# Editing a minibinder against a bacterial TIGR04076 family protein

An arginine sits on a helix of this target, a bacterial TIGR04076 family protein, offering a positive charge at its tip and a long stalk to pack against. The starting binder, a 94-residue miniprotein, uses both. All structures and binding effects here are calculated, and none has been measured.

Target sequence: MNAKVKITVLKRLVHKEFLEKFAESVWPPCERLSENQEFISENVNMPDGFCSWAWTDIQKYVMTLARGGNFRGTKPGLFITCCTDGYRPVIFKLERINGS

Starting binder: SYNEMGYDFDYYGMMLANMIMPMLFEMGVESEKQKKQILKLIAKFMKSSKKGKEKVAKEIADKMAKVFKENEIDMSEEGVKLMAMDFLSLFMNR

Backbone model:
């Protein structure tokens, strides 16, 4: 199977407490991605315009979904995950979609 | 850690093992025996030459497909093998 995977930006979080305690300045939510922005991964490739940092975090889930795999505890064809920015994580929905 | 269990992994071997093994659990492979069988093949893959890695990668893909079928995981044999090759391809030159 070689399905397409839709990546949706669900939330851009900010851990204000950690910024106040540990960061040298105040940072906004992630500036690379916008909430509700959608990307399509084809052939298990990073979509144009996606964040390469986040891609390294989520690629293994994209590979699994694209090949027809599912995860326990969530609906088939679906996975919720995030990037590893500890101050400003971005939450993603990954969806296997029809694509030949 | 896998090295505390007697597997002799370098940095990249630990990365591959830590990627594949939790994914197996999350996809429904719970048998420690089956997980150990796959882990042994990962160790063999990491120790192999570049050409040997291609052969062991096929062994891993075939084993994963068998394990997934035995666990009745709703995933085609072809899909399992392709997914295995996707993961392993990241480490072919290591």
């Amino acid at each position: 199977m070689n399905a397409k995977v839709k990546i949706t930006v669900l939330k851009r979080l900010v851990h204000k407490e950690f910024l106040e305690k540990f960061a040298e300045s105040v940072w906004p939510p992630c500036e690379r991605l916008s909430e509700n922005q959608e990307f399509i991964s084809e052939n298990v490739n990073m979509p144009d315009g996606f964040c390469s940092w986040a891609w390294t975090d989520i690629q293994k889930y994209v590979m699994t979904l694209a090949r027809g795999g599912n995860f326990r505890g969530t609906k088939p064809g679906l996975f919720i995950t995030c990037c590893t920015d500890g101050y400003r994580p971005v939450i993603f929905k990954l969806e296997r979609i029809n694509g030949s | 850690s896998y090295n505390e269990m007697g597997y002799d992994f370098d940095y990249y071997g630990m990365m591959l093992a830590n990627m594949i093994m939790p994914m197996l659990f999350e996809m429904g492979v719970e048998s420690e025996k089956q997980k150990k069988q796959i882990l042994k093949l990962i160790a063999k893959f990491m120790k192999s030459s570049k050409k040997g890695k291609e052969k062991v990668a096929k062994e891993i893909a075939d084993k994963m497909a068998k394990v997934f079928k035995e666990n009745e995981i709703d995933m085609s044999e072809e899909g399992v093998k392709l997914m295995a090759m996707d993961f392993l391809s990241l480490f072919m030159n290591r």

That arginine is target R67. In its fourth helix, the binder pairs D86 with R67, rests L82 and M83 against it, and places F87 and L90 on target M63. In its first helix, M19 touches target K60, while M23 and M27 cover target T64. Binder F25, E26 and E30 meet R72 in a target loop, and binder M75 lies along target R67, G68 and G69.

Every edit is to the binder. Each mutant is built on and compared with the template, meaning the best design so far.

## P22D

P22D is predicted to be advantageous and becomes the template. Neither side chain makes steady contact with the target, so the interface offers no direct explanation. Proline lacks a backbone NH, and removing it may help the first helix form regularly.

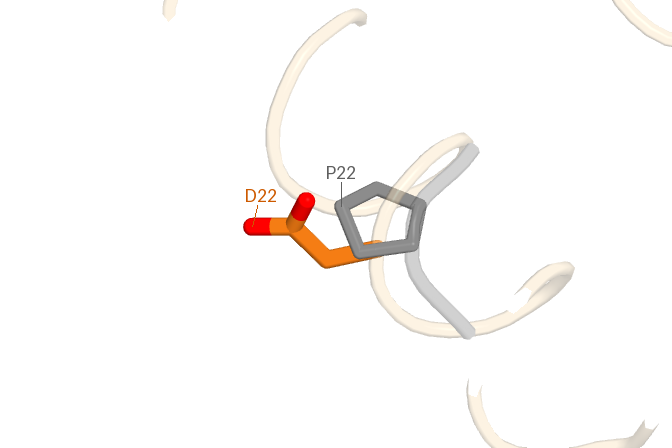
P22D, with no target residue near enough to draw; close-ups show old side chains in gray, new ones in orange and target residues in blue. Each close-up shows one of several predicted models, with close polar atoms joined by dashes; only those that persist from model to model count as bonds in the text.

## L88A

The calculation favors L88A, and it is carried forward. This fourth-helix position has no lasting target contact before or after, but the first helix responds. Binder D22 now packs against target K60 and forms a salt bridge with it, while binder M23 trades target K60, Y61 and F71 for T64. The smaller side chain may let the helices settle differently.

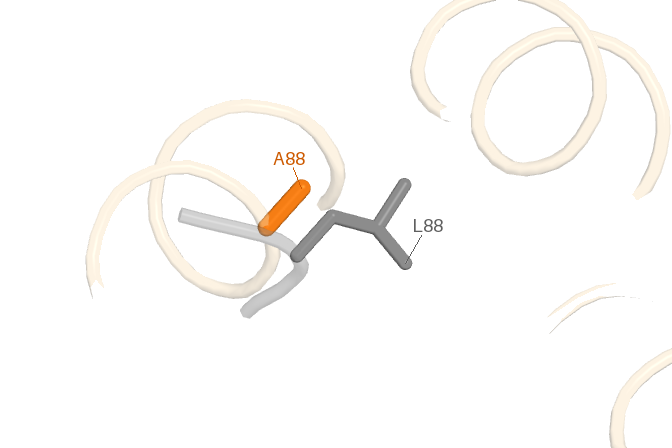
L88A, with no target residue close enough to show.

## E30G, M75L and L82I

With E30G, M75L and L82I together, the mutant is a far poorer predicted binder, and the template stays. No reliable binding pose emerges. The edits remove the salt bridge to target R72 and reshape two side chains that lie against target R67, so the blame could fall on any of them.

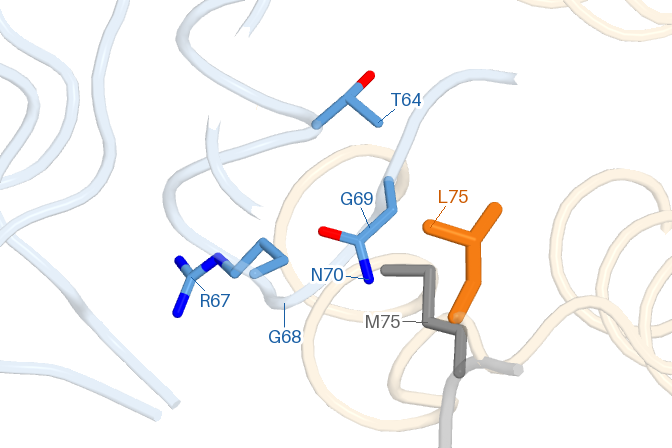
M75L, overlaid on the earlier design's pose, with target T64, R67, G68, G69 and N70.

## F87L

F87L is predicted to bind worse and is dropped. Leucine still touches target K60 and M63, and binder D86 gains packing on M63. However, binder M23 loses target T64 and binder M27 loses target G69. The broad phenyl ring may support the seating of both helices in a way that leucine cannot.

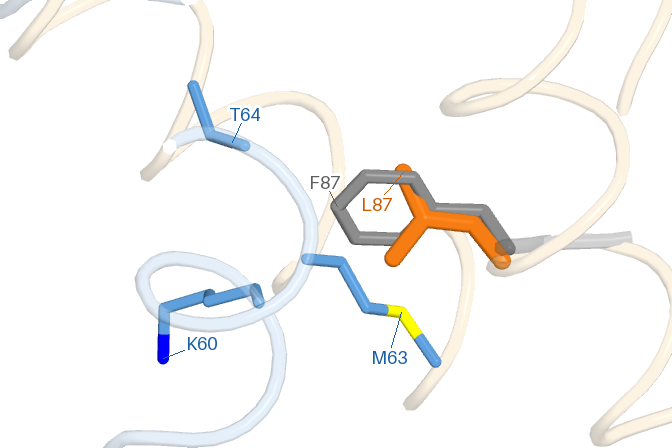
F87L beside target K60, M63 and T64.

## L82M

L82M is disfavored by the calculation, so leucine stays. Both side chains rest on target R67, and binder D86 again picks up target M63. These contacts do not explain the decline, though methionine's greater flexibility could make it costlier to hold in place.

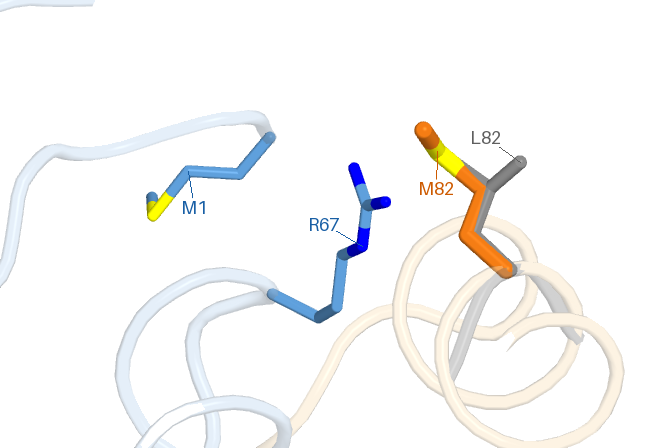
L82M with target M1 and R67.

## E30I, F87Y and L90V

Combining E30I, F87Y and L90V is predicted to be severely damaging, and none is kept. The mutant cannot be placed on the target with confidence. It gives up the charge facing target R72, adds a hydroxyl to the ring on target K60 and M63, and shortens the side chain covering target Q59 and M63. These effects cannot be separated here.

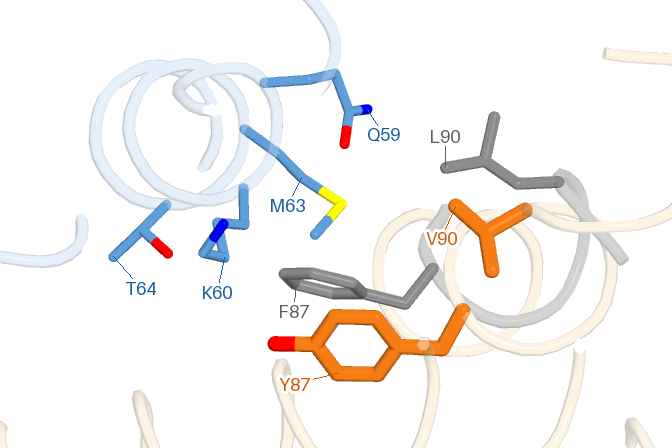
F87Y and L90V with target Q59, K60, M63 and T64.

## D86S

D86S makes a much poorer predicted binder and is discarded. In the template, the aspartate forms a salt bridge with target R67, whereas serine is short and neutral. This edit alone leaves the model without a dependable pose, which suggests that the charge pair anchors the fourth helix.

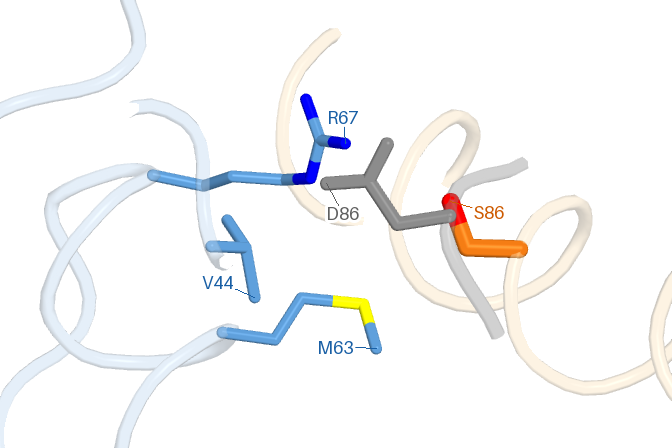
D86S with target V44, M63 and R67.

## E26I, D86N and L90R

The calculation strongly disfavors the set of E26I, D86N and L90R, leaving the template unchanged. No convincing complex forms. Isoleucine brings a branched side chain to target Y61, F71 and F79, asparagine neutralizes the partner of target R67, and arginine puts a charge where leucine covers target M63. Given D86S, the lost acid is a reasonable suspect, but it is not isolated.

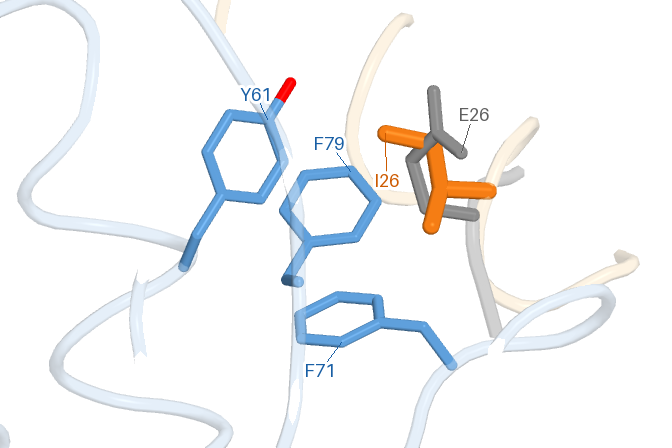
E26I with target Y61, F71 and F79.

## F87D

F87D is predicted to bind far worse, and phenylalanine is retained. The pose becomes uncertain. An acid near target K60 might look attractive, but the ring also packs on target M63, and a small charged group is probably a poor replacement for that nonpolar cover.

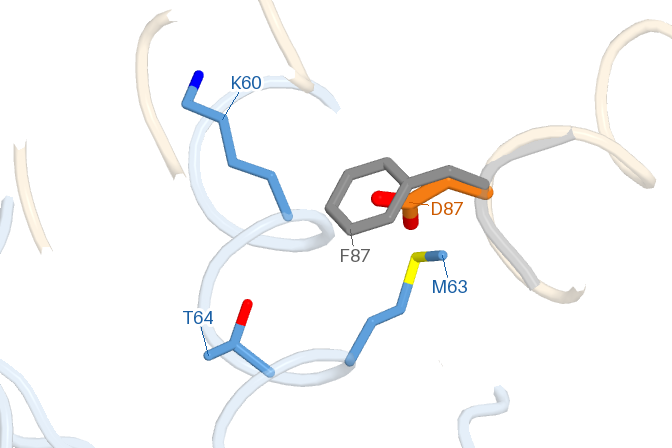
F87D, superimposed on the earlier design's pose, with target K60, M63 and T64.

## F25Y, E26D and M75I

Taken together, F25Y, E26D and M75I are predicted to be highly damaging and are set aside. Binder Y25 and D26 keep their hydrogen bonds to target R72, and Y25 adds packing there. But D26 loses the contacts that glutamate makes with target Y61, F71 and F79, and binder I75 no longer reaches target R67.

Elsewhere, binder M23 returns to target K60, Y61 and F71, binder M27 leaves F71, and the salt bridge from binder D22 to K60 disappears. The hydrogen bonds to R72 apparently cannot make up for these shifts.

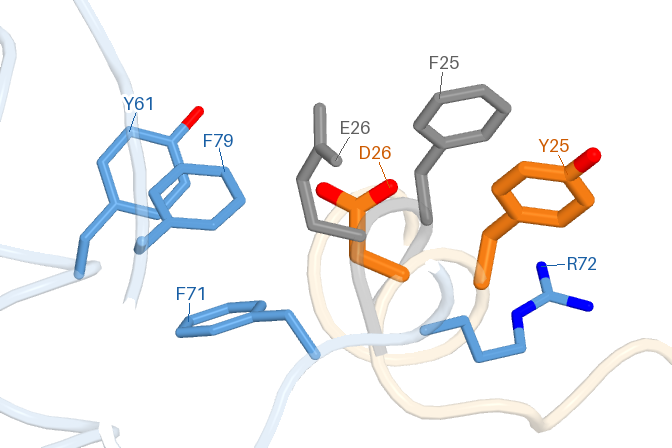
E26D and F25Y with target Y61, F71, R72 and F79.

## L90S

The L90S mutant is a poorer predicted binder and goes no further. Leucine lies against target Q59 and M63, while serine only grazes M63. This part of the fourth helix seems to need enough nonpolar bulk to cover the methionine.

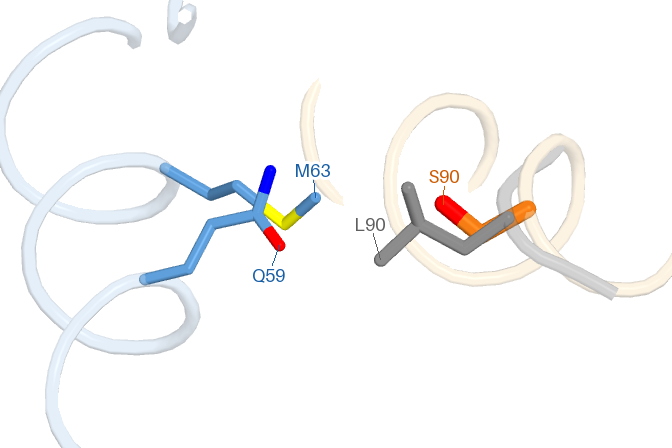
L90S with target Q59 and M63.

## E26A, E72K and G79N

The mutant carrying E26A, E72K and G79N is predicted to bind better, and it becomes the template. Binder A26 keeps the packing on target Y61, F71 and F79 and the backbone hydrogen bond to target R72, without bringing a charge to the aromatic rings. Binder loop position 72 has no steady target contact as either residue.

In the fourth helix, binder G79 only brushes target R67, whereas N79 forms a hydrogen bond with the backbone of target M1. This mutant alone cannot apportion the credit.

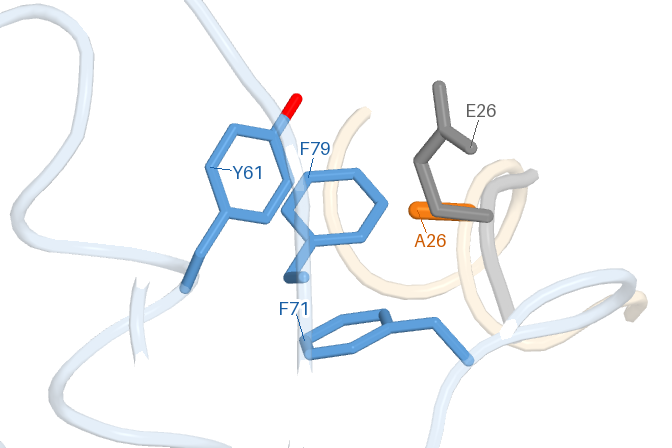
E26A with target Y61, F71 and F79.

## M23K

For M23K, the prediction is much worse binding, so methionine remains. It packs on target T64 in the template, but the lysine mutant has no trustworthy pose. Lysine is similar in length, yet it probably forces a positive charge into a sheltered spot near target K60.

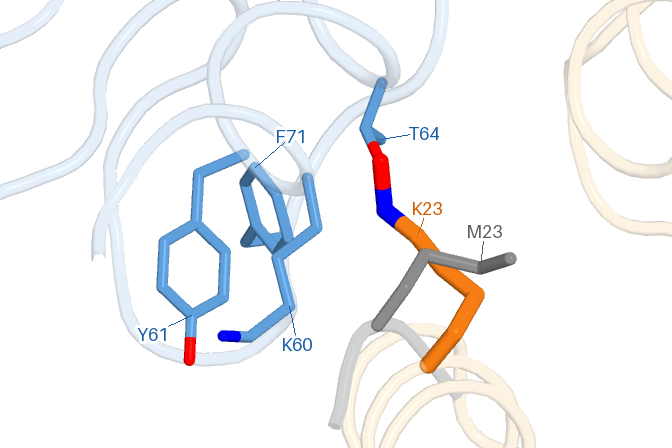
M23K with target K60, Y61, T64 and F71.

## F87R

F87R is heavily disfavored by the calculation and is not adopted. The ring on target K60 and M63 is gone, and the model again finds no clear placement. Repulsion from K60 may contribute, but since aspartate also fares badly and leucine less so, the shared lesson appears to be a need for a large nonpolar surface.

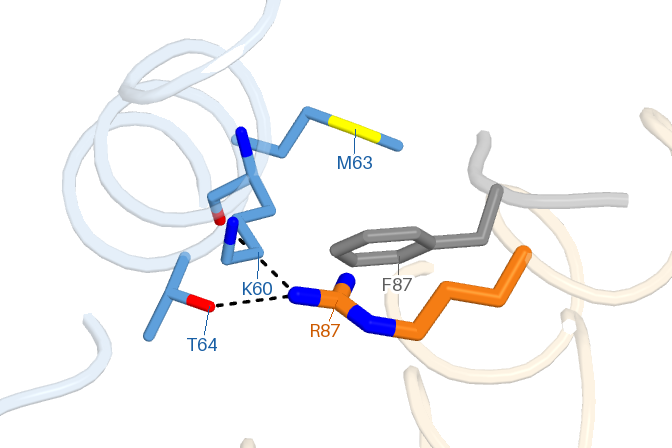
F87R with target K60, M63 and T64.

## N79G

Reverting with N79G is predicted to be damaging, so the template keeps asparagine. The hydrogen bond to the backbone of target M1 is lost, leaving only a glancing contact with target R67. This isolates a contribution from binder N79, which may come from that bond or from glycine being a poor helix former.

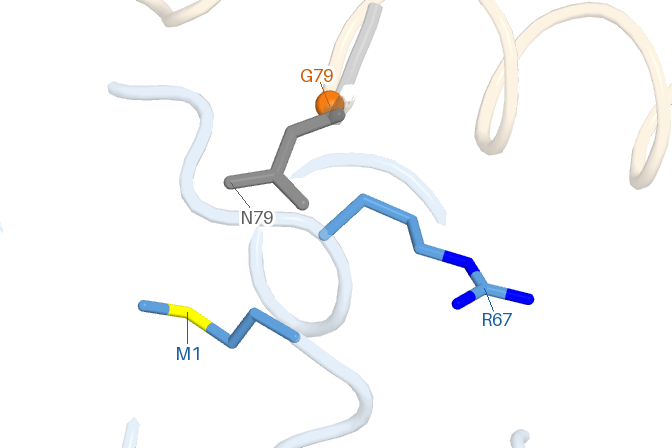
N79G with target M1 and R67.

## A26R

A26R yields a poorer predicted binder, and alanine stays. Arginine preserves the aromatic packing and the backbone bond to target R72, and even adds a hydrogen bond to target Y61. Meanwhile, binder D22 stops packing on target K60. The cost of fitting a bulky cation here may outweigh the extra bond.

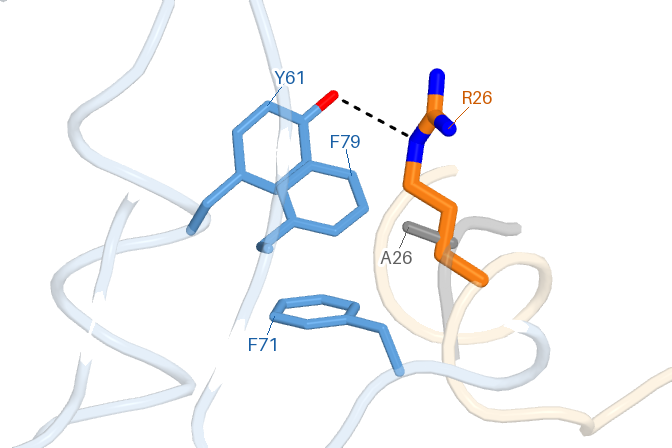
A26R with target Y61, F71 and F79.

## E30Q

E30Q is predicted to be tolerated, with essentially no change, and the template keeps E30. The salt bridge to target R72 dwindles to a faint contact, and binder F25 loses its backbone hydrogen bond to R72. This loop charge pair therefore seems to matter much less than the one at target R67.

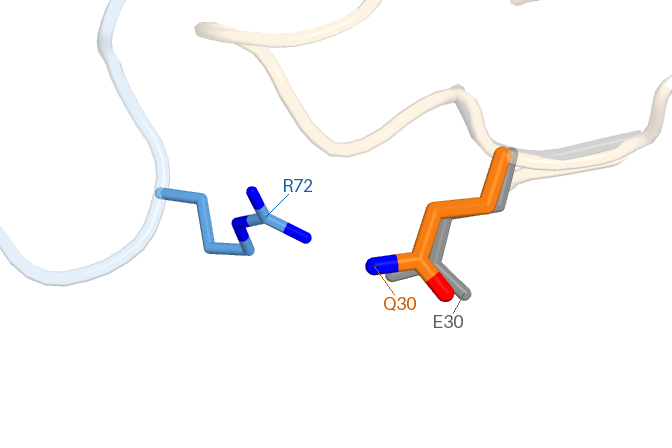
E30Q with target R72.

## D22L

D22L is predicted to bind worse and is left behind. Leucine still packs on target K60 but cannot form the salt bridge, and binder A26 loses contact with target Y61. Leucine suits helices well, so aspartate's advantage here probably comes from its charge.

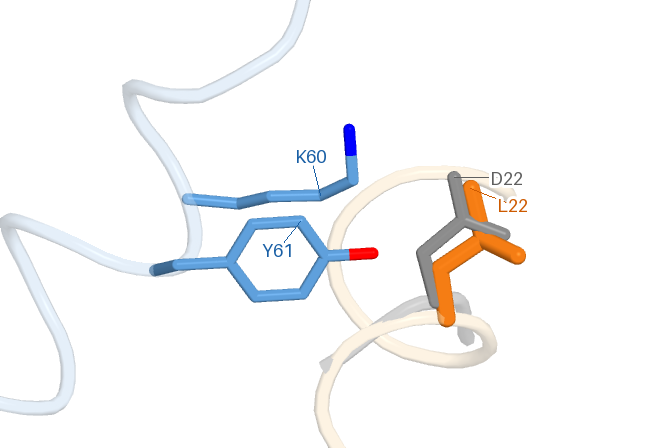
D22L with target K60 and Y61.

## A26I, E30Y and N79F

Introducing A26I, E30Y and N79F gives a far poorer predicted binder, and the template stands. No pose is well supported. The edits add bulk against target Y61, F71 and F79, remove the acid facing target R72, and replace the side chain that bonds to target M1. Crowding is plausible, but no single edit can be blamed.

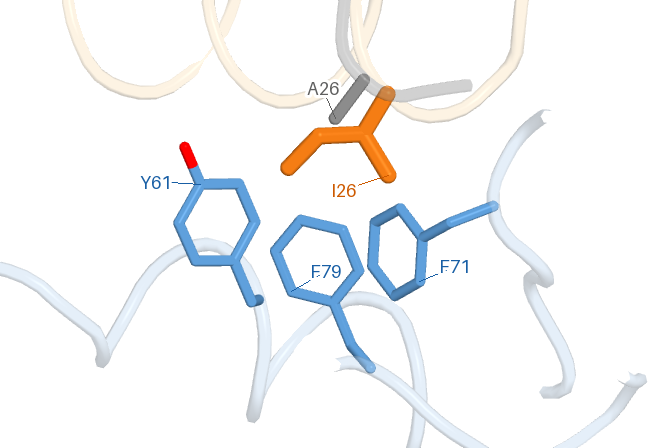
A26I, placed on the earlier design's pose, with target Y61, F71 and F79.

## The final design

The best design carries P22D, E26A, E72K, G79N and L88A. It is a far better predicted binder than the start, and its interface is modelled with confidence.

Final binder: SYNEMGYDFDYYGMMLANMIMDMLFAMGVESEKQKKQILKLIAKFMKSSKKGKEKVAKEIADKMAKVFKENKIDMSEENVKLMAMDFASLFMNR

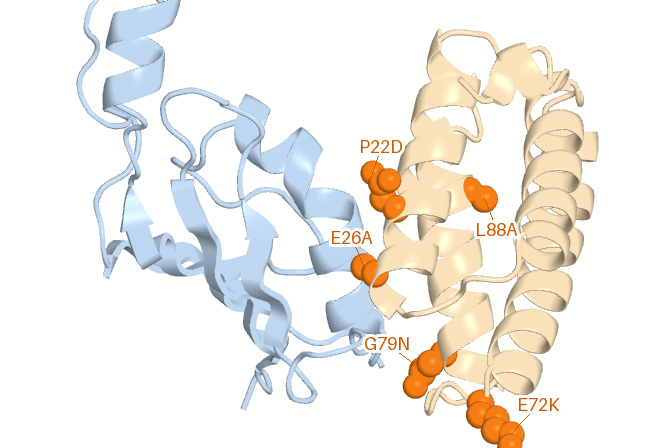
The whole final complex, with the target in pale blue, the binder in pale orange and side chains that differ from the start as orange spheres.

## What this target wants from a binder

The predictions favor acids opposite the two positive residues on the target helix: binder D86 for R67 and binder D22 for K60. The acid at binder position 30, facing target R72, can give way to glutamine.

Between those charges, they favor nonpolar cover. That means binder M23 on target T64, an aromatic F87 on target K60 and M63, and a side chain as substantial as L90 on M63. Against target R67, binder position 82 does better with leucine than methionine.

At the target's Y61, F71 and F79 cluster, alanine at binder position 26 keeps the packing and the backbone bond to target R72, and is preferred to arginine. Binder N79 is favored for reaching the backbone of target M1. Away from direct contact, alanine is preferred to leucine at binder position 88.

The calculations argue most strongly against removing the acid at binder position 86, putting lysine at 23, or placing either charge at 87.